# A nanobody against a DUF1508 domain-containing protein

The target was a DUF1508 domain-containing protein, or possibly one domain of it: MIFGSINVKRNAKFKIKLSGDGQYYFVLVAPNNEIIATSETYLTKQKCKEGIEAVKKYAADADVEDETV

The starting binder was a nanobody of 124 residues: EVQLLESGGGEVQPGGSLRLSCAASGFTFSSDDMSWYRQAPGKQREWVSTIFSSGSTEYAESVKGRFTISRDNAKNTLYLQMSSLRAEDTAVYYCATELRDPGGGDDGRLKSYWGQGTLVTVKP

The predicted pose of the binder on its target:
């Protein structure tokens, strides 16, 4: 521990943002600060938060279906 | 089948008042959050106010203290009482809601529904 100041651990995070139209959306940010997913927009912050919880609930176990073939 | 129809727009002098209404049908009005948005000429649409199903309300800073959002669940009607109107309040006002797809439960996709708008003109 130096100066008690720095935690070197980084987690991915969801960030809730406002669009230019005043609607809410979220992005998923990887530990390297790159945006790796972006949601649709929502009329309220509450619905945006529900979207985040849905991603958290399903993402780890979701199957990948490639519909391009 | 979801329908939102705004009314009550018109011309008003600065400092005047208007009450906007939004008649809603095709969904369970009392269970949903309802919002007002507005779009001034040449500008992006902006959020004005939301009333949640709980009855809680939120307002954009530009309208706090001058606008009051309310709802009458018996009439399926959303209201916006506007007072102390200013030239910058001139815009088309829209009501809006978000609904989940039927059969999707908690995980259904949200879809936004908008009225056609009602014009409010505050004379310079």
């Amino acid at each position: 521990m130096i100066f008690g100041s720095i935690n070197v651990k980084r987690n991915a995070k969801f960030k809730i943002k406002l669009s230019g139209d005043g609607q809410y959306y979220f992005v998923l940010v990887a530990p390297n600060n790159e945006i790796i997913a972006t949601s649709e927009t929502y009329l309220t912050k509450q619905k945006c938060k529900e979207g985040i919880e849905a991603v958290k609930k399903y993402a780890a176990d979701a199957d990948v279906e490639d519909e391009t073939v | 089948e979801v329908q939102l129809l705004e009314s009550g727009g018109g011309e008003v002098q600065p400092g005047g008042s208007l009450r906007l209404s939004c008649a809603a049908s095709g969904f369970t009005f009392s269970s949903d959050d309802m919002s007002w948005y507005r779009q001034a000429p040449g500008k992006q649409r902006e959020w004005v106010s939301t009333i949640f199903s709980s009855g809680s309300t939120e307002y954009a800073e530009s309208v706090k203290g001058r606008f009051t959002i309310s709802r009458d669940n018996a009439k399926n009607t959303l209201y916006l009482q506007m007072s102390s109107l200013r030239a910058e309040d001139t815009a088309v006002y829209y009501c809006a809601t978000e609904l989940r797809d039927p059969g999707g439960g908690d995980d259904g996709r949200l879809k936004s529904y908008w009225g056609q708008g009602t014009l409010v003109t505050v004379k310079p």

The modelled site on the target comprised strand residues L18, S19 and G22 to Y24, loop residues G20, D21, E40 to T44 and E67, and helical residues Q46 and K47. Numbering is sequential along each chain and follows no antibody convention.

All structures and binding effects described here came from computation, not measurement. Each candidate was made from, and compared with, the best design so far, called the template. The first template was the starting nanobody, which could not be placed on the target with confidence.

## T to F at position 97

Taken alone, T to F at position 97 was predicted to loosen binding relative to the template. The change put an aromatic ring in place of a small polar side chain at the base of the binder's CDR3 loop. Neither design had a dependable pose, so no contact explained the loss.

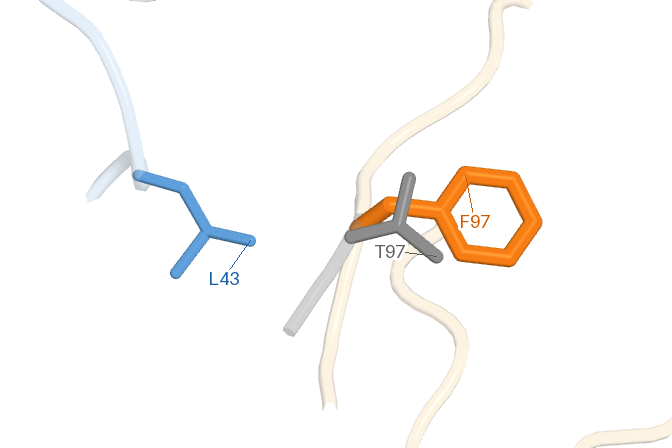
T to F at position 97, with the old side chain in gray, the new one in orange and target L43 in blue. Throughout, dashed lines are the polar contacts of just the one model drawn; a bond that most other predictions lack is treated as absent in the text.

## D to Q at position 33

The computed effect of D to Q at position 33 was a weaker interaction. A negative charge in CDR1 gave way to a longer, neutral amide, but the binding geometry was uncertain both before and after.

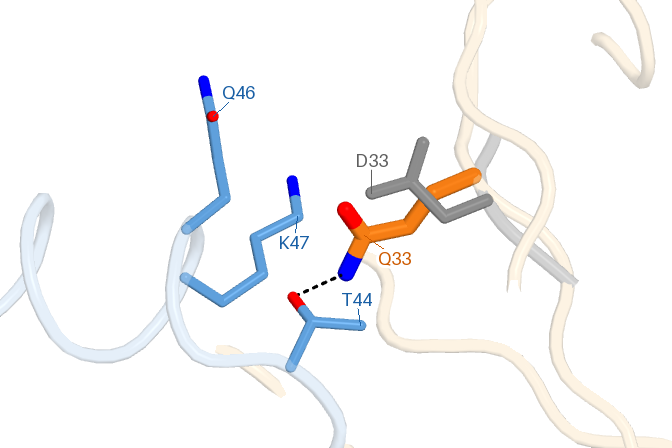
D to Q at position 33, with target T44, Q46 and K47.

## E to T at position 98

Against the target, the candidate with E to T at position 98 was predicted to perform worse than the template. Its pose remained unresolved. Simply trading this CDR3 charge for a short, branched alcohol was evidently no help.

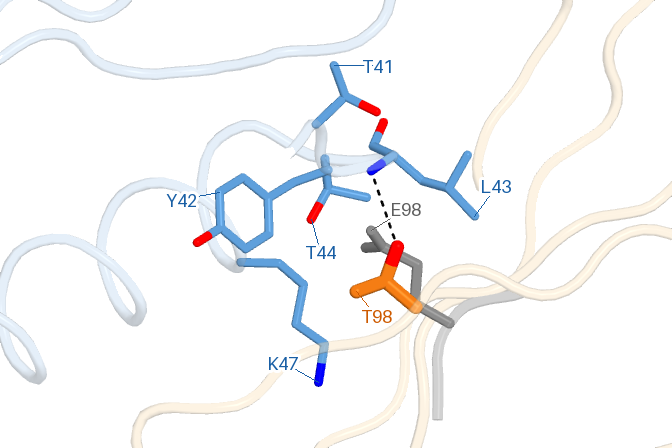
E to T at position 98, with target T41 to T44 and K47.

## D to T at position 33, A to T at 96 and E to I at 98

Following these changes, the target was expected to be bound less well than by the template. They removed acidic groups from CDR1 and CDR3 and introduced β-branched side chains. No reliable pose emerged, and the loss could not be assigned to any one change.

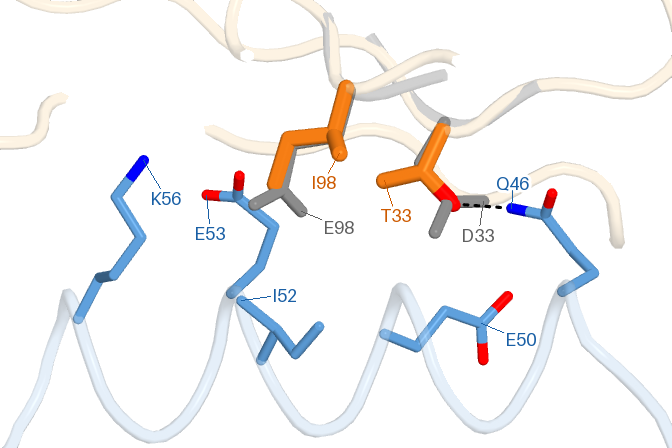
E to I at position 98 and D to T at 33, with the old binder laid onto the new pose beside target Q46, E50, I52, E53 and K56.

## T to W at position 97

By itself, T to W at position 97 gave looser modelled binding than the template. There were no trustworthy contacts to compare, though the similar result with F suggested that aromatic bulk was poorly tolerated here.

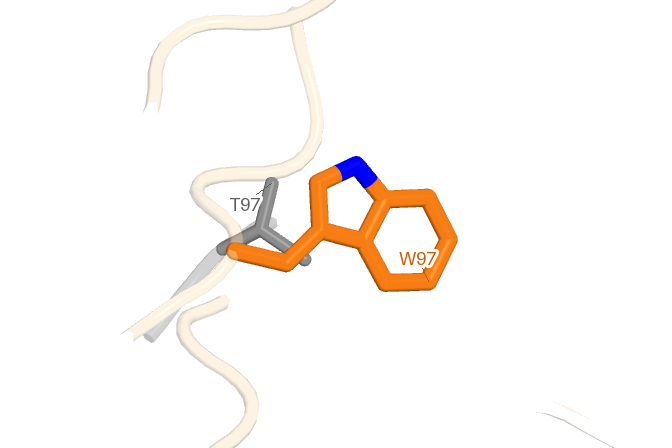
T to W at position 97, with the old binder laid onto the new pose and no target residue near enough to draw.

## D to Q at position 33, F to S at 52 and D to I at 107

Together, these changes weakened the predicted interaction. CDR2 lost an aromatic ring, while CDR1 and CDR3 each lost a charge, and the binder's placement stayed uncertain. The change at 33 had been unfavorable alone, so the result said little about the other two.

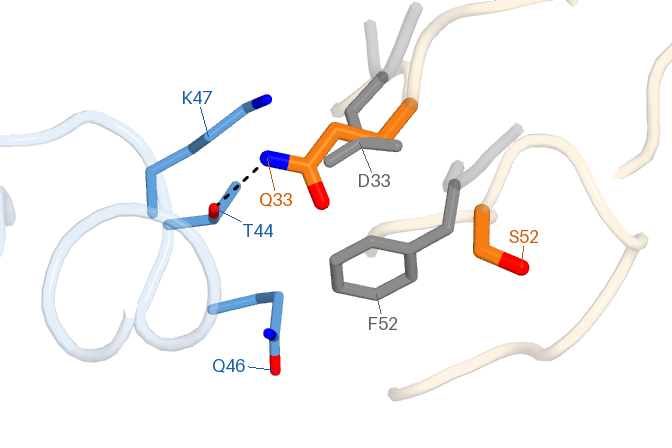
D to Q at position 33 and F to S at 52, with target T44, Q46 and K47.

## T to S at position 50

The candidate with T to S at position 50 performed about on par with the template in the predictions. This CDR2 change kept a hydroxyl and removed a methyl group. Binder S50 only grazed target L43 and T44, and the template offered no reliable contacts for comparison. T50 was retained.

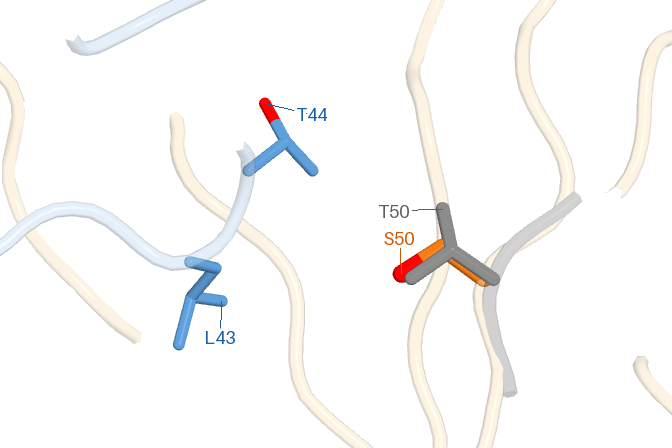
T to S at position 50, with target L43 and T44.

## L to A at position 110

After L to A at position 110, the target was expected to be held less well. Trimming this CDR3 side chain to a methyl may have removed useful packing surface, but neither structure was certain enough to show it.

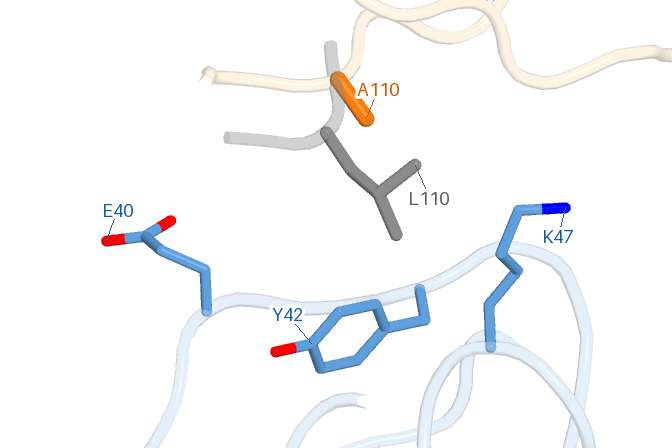
L to A at position 110, with target E40, Y42 and K47.

## E to K at position 98

On its own, E to K at position 98 was predicted to make binding less tight. Reversing the charge left the pose unsettled and the loss unexplained. The starting nanobody remained the template.

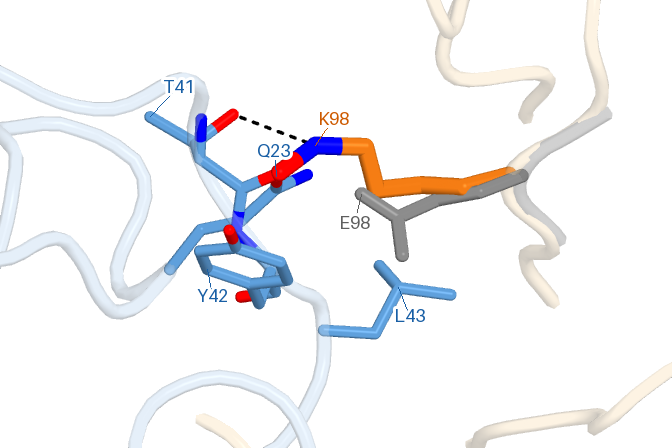
E to K at position 98, with the old binder laid onto the new pose beside target Q23, T41, Y42 and L43.

## F to Y at position 52, E to Q at 98 and S to T at 112

The joint effect of these changes was a far stronger predicted interaction. Where the template had lacked a credible pose, the candidate made defined contacts. In CDR2, Y52 hydrogen-bonded to target T44 and lay against target K47. In CDR3, Q98 hydrogen-bonded to target Q23 and to the backbone of target T41 and L43, while resting on target Y42 and L43. Binder T112 both pressed against and hydrogen-bonded to target Q23.

Each change was chemically modest. Tyrosine added a hydroxyl to an existing ring, glutamine replaced a carboxylate with an amide able to donate hydrogen bonds, and threonine added a methyl beside a hydroxyl. Any of these could have helped, and this candidate did not separate their contributions. All three were carried forward in the new template.

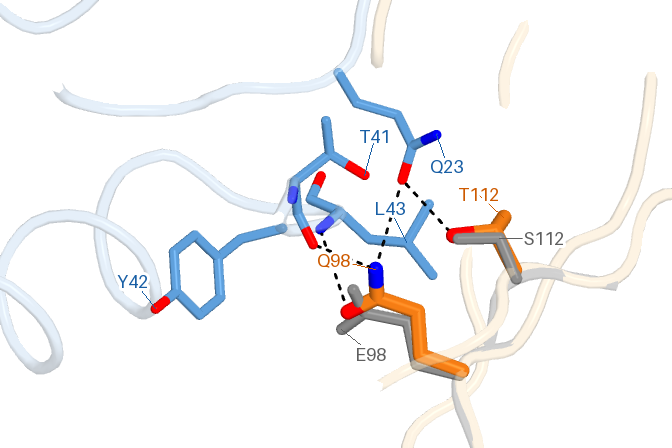
E to Q at position 98 and S to T at 112, with the old binder laid onto the new pose beside target Q23, T41, Y42 and L43.

## A to F at position 96

Against the target, the candidate with A to F at position 96 was computed to perform far worse than the template. The methyl of binder A96 had fitted against target L43, and with F the pose became unreliable. The space there was probably too tight for a ring.

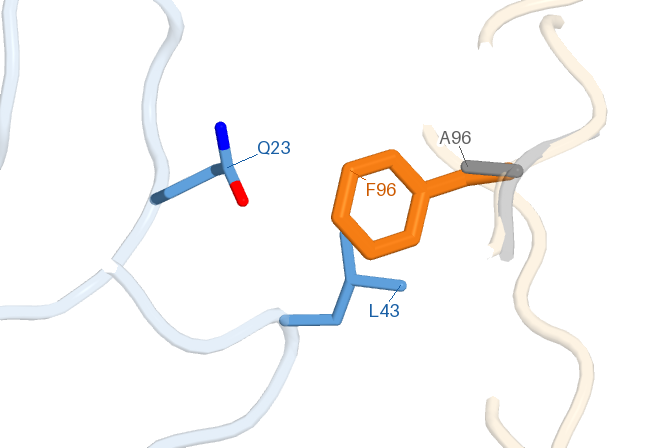
A to F at position 96, with the candidate laid onto the template's pose beside target Q23 and L43.

## L to K at position 110

Following L to K at position 110, the target was predicted to be bound better than by the template. Binder L110 had leaned on target E40 and Y42, with its own backbone hydrogen-bonded to E40. K110 preserved the contacts with E40, gave up Y42 and added a hydrogen bond to the backbone of target T41. Nearby, binder Q98 gained a hydrogen bond to the side chain of target T41 and lost its bond to the backbone of target L43.

Lysine plausibly suited this polar loop because its hydrocarbon stem could still pack while its amine supplied a donor. Alanine, tried in the starting design, had offered neither the reach nor the amine. The K110 candidate became the template.

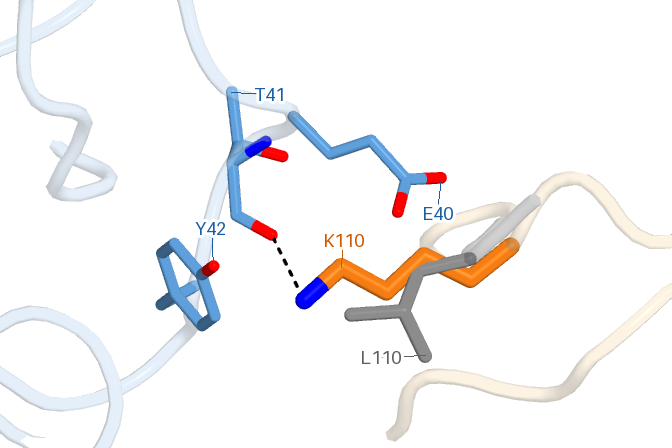
L to K at position 110, with target E40, T41 and Y42.

## S to R at position 35

Taken alone, S to R at position 35 gave far looser predicted binding. S35, in CDR1, had just brushed target L43, and with R the binder could no longer be placed reliably. A light contact apparently did not mean there was room for a long, charged side chain.

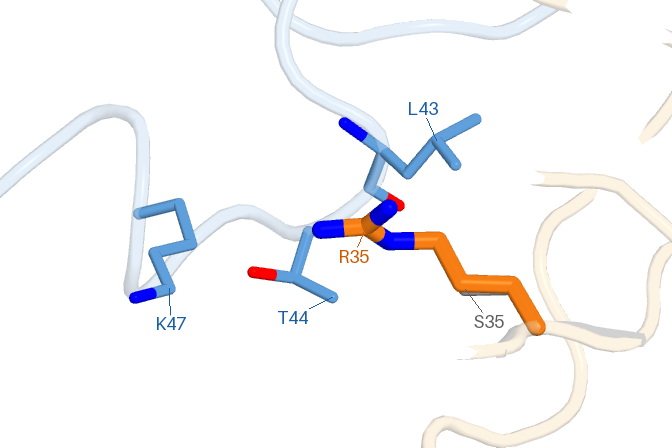
S to R at position 35, with the candidate laid onto the template's pose beside target L43, T44 and K47.

## Q to W at position 98

The main consequence of Q to W at position 98 was a much weaker modelled interaction. Binder Q98 had hydrogen-bonded to target Q23 and T41 while lying against Y42 and L43, whereas W yielded no dependable pose. The rigid indole probably could neither fit the same space nor reproduce the amide's bonds.

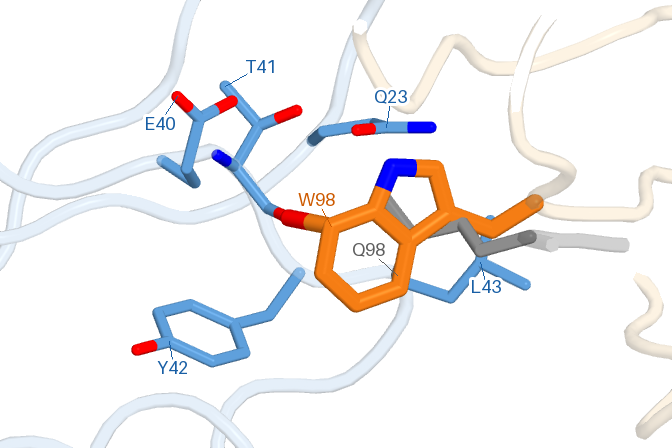
Q to W at position 98, with target Q23 and E40 to L43.

## Q to E at position 98

The candidate with Q to E at position 98 performed far worse than the template in the predictions. Binder E98 still packed against target Y42 and L43 and picked up a hydrogen bond to the L43 backbone. However, the bonds to target Q23 and to the side chain and backbone of target T41 disappeared.

This reversion isolated the value of Q98 in the template. Glutamine and glutamate are nearly the same shape, but a carboxylate can only accept hydrogen bonds and is costly to remove from water. The site therefore appeared to favor the neutral amide itself.

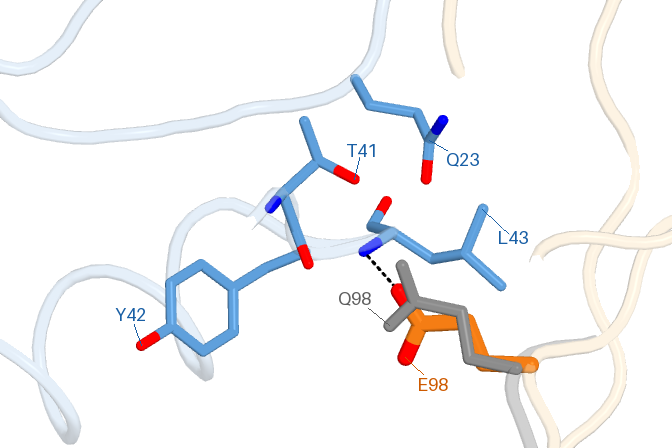
Q to E at position 98, with target Q23, T41, Y42 and L43.

## S to Y at position 35, Y to R at 52 and A to K at 96

After these changes, the target was expected to be bound far less well. Binder S35 and A96 had sat beside target L43, and binder Y52 had engaged target T44 and K47. The candidate had no convincing pose. Crowding around L43 would agree with the single changes at 35 and 96, although losing the tyrosine may also have mattered.

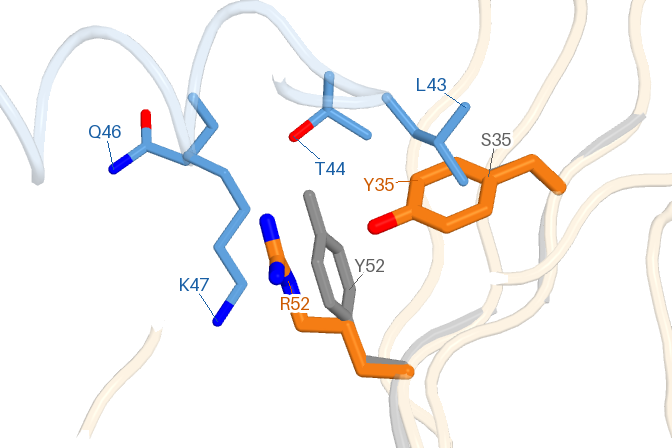
Y to R at position 52 and S to Y at 35, with the candidate laid onto the template's pose beside target L43, T44, Q46 and K47.

## Y to D at position 52, G to R at 108 and K to P at 110

Taken together, these changes were predicted to make binding far less tight. Binder D52 lost the tyrosine's hold on target T44 and K47, and position 108 made no lasting contact as either G or R. Binder P110 still rested on target E40 but lacked the hydrogen bonds to E40 and T41, perhaps because proline has neither a backbone NH nor a side-chain donor. Binder Q98 also lost its bond to the side chain of target T41 and its packing against target Y42. No single change could be blamed.

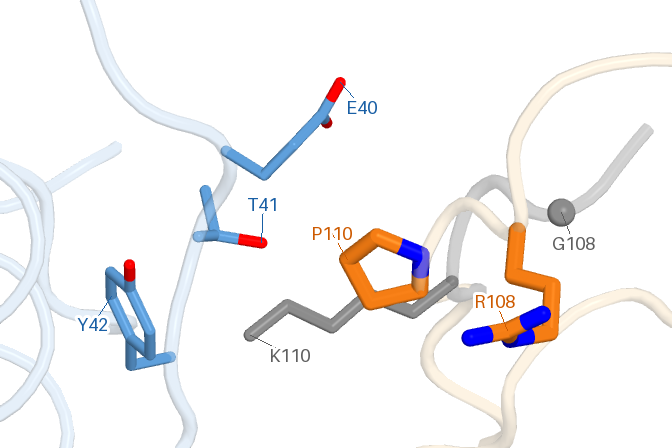
K to P at position 110 and G to R at 108, with target E40, T41 and Y42.

## E to D at position 58, A to D at 96 and R to P at 100

The net effect of these changes was a greatly weakened computed interaction. In the template, E58 of CDR2 had skimmed target T44 and Q46, A96 had met target L43, and R100 of CDR3 had formed a salt bridge with target E40. The candidate's placement was uncertain. Losing that bridge and setting a charge against leucine were both plausible causes.

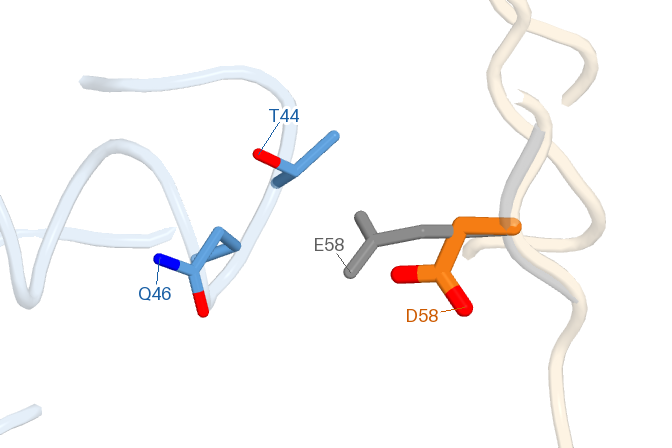
E to D at position 58, with the candidate laid onto the template's pose beside target T44 and Q46.

## Y to W at position 52, E to D at 58 and R to M at 100

Against the target, this candidate was predicted to perform far worse than the template. It had no reliable pose. Binder W52 lacked the hydroxyl available to target T44, D58 shortened a marginal contact residue, and M100 could not form a salt bridge with target E40. Their separate costs remained unknown.

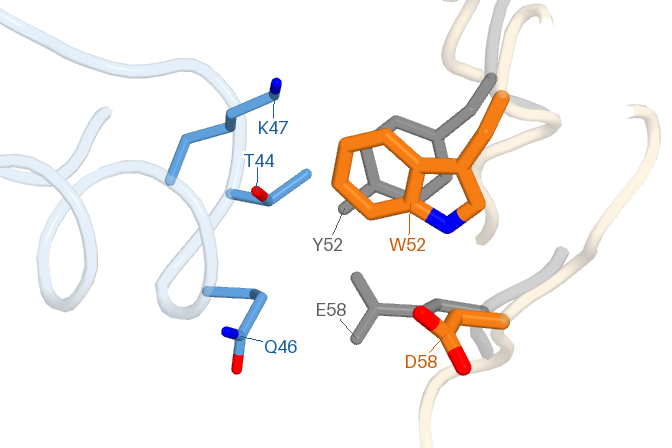
Y to W at position 52 and E to D at 58, with target T44, Q46 and K47.

## The final design and the target's preferences

The best design carried F to Y at position 52, E to Q at 98, L to K at 110 and S to T at 112. It was predicted to bind far better than the starting nanobody, with moderate confidence in the modelled interface.

Its sequence was: EVQLLESGGGEVQPGGSLRLSCAASGFTFSSDDMSWYRQAPGKQREWVSTIYSSGSTEYAESVKGRFTISRDNAKNTLYLQMSSLRAEDTAVYYCATQLRDPGGGDDGRKKTYWGQGTLVTVKP

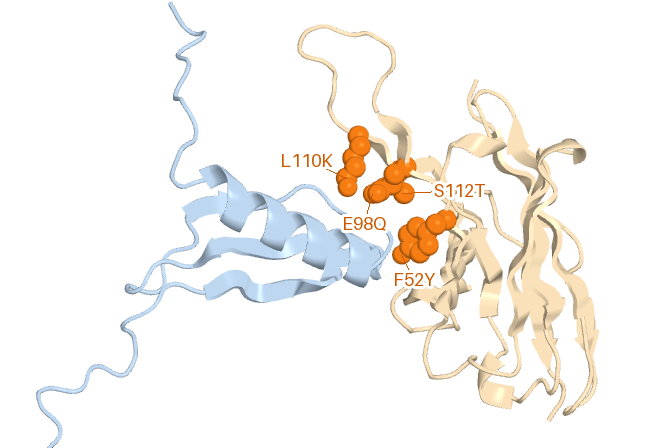
The whole final complex, with the target in pale blue, the binder in pale orange and the side chains that differ from the start as orange spheres.

The predictions favored a binder that combined hydrogen bonds to the target's E40 to T44 loop with close packing around target L43. The clearest evidence was for a glutamine amide at binder position 98 and a long, flexible donor, lysine, at 110. Tyrosine at 52 and threonine at 112 extended the network to target T44 and Q23, respectively, although neither was tested alone.

Unchanged binder residues completed the modelled interface. D33 and R100 formed salt bridges with target K47 and E40, respectively, while T50 lay against target T44 and A96 against target L43. In the framework, Y37 contacted target G22 and L43, Q44 reached target S19 and G22, and W114 rested on target D21 and Q23. Binder D106 sat near the like charge of target E67, a possible liability that went untested.

The predictions thus favored keeping binder positions 35 and 96 small and retaining the complementary charges at 33 and 100. They disfavored aromatic bulk at 96, 97 and 98, charge at 98 and truncation at 110. On the weaker evidence of combined changes, they also argued against replacing the tyrosine at 52 or introducing proline at 100 or 110.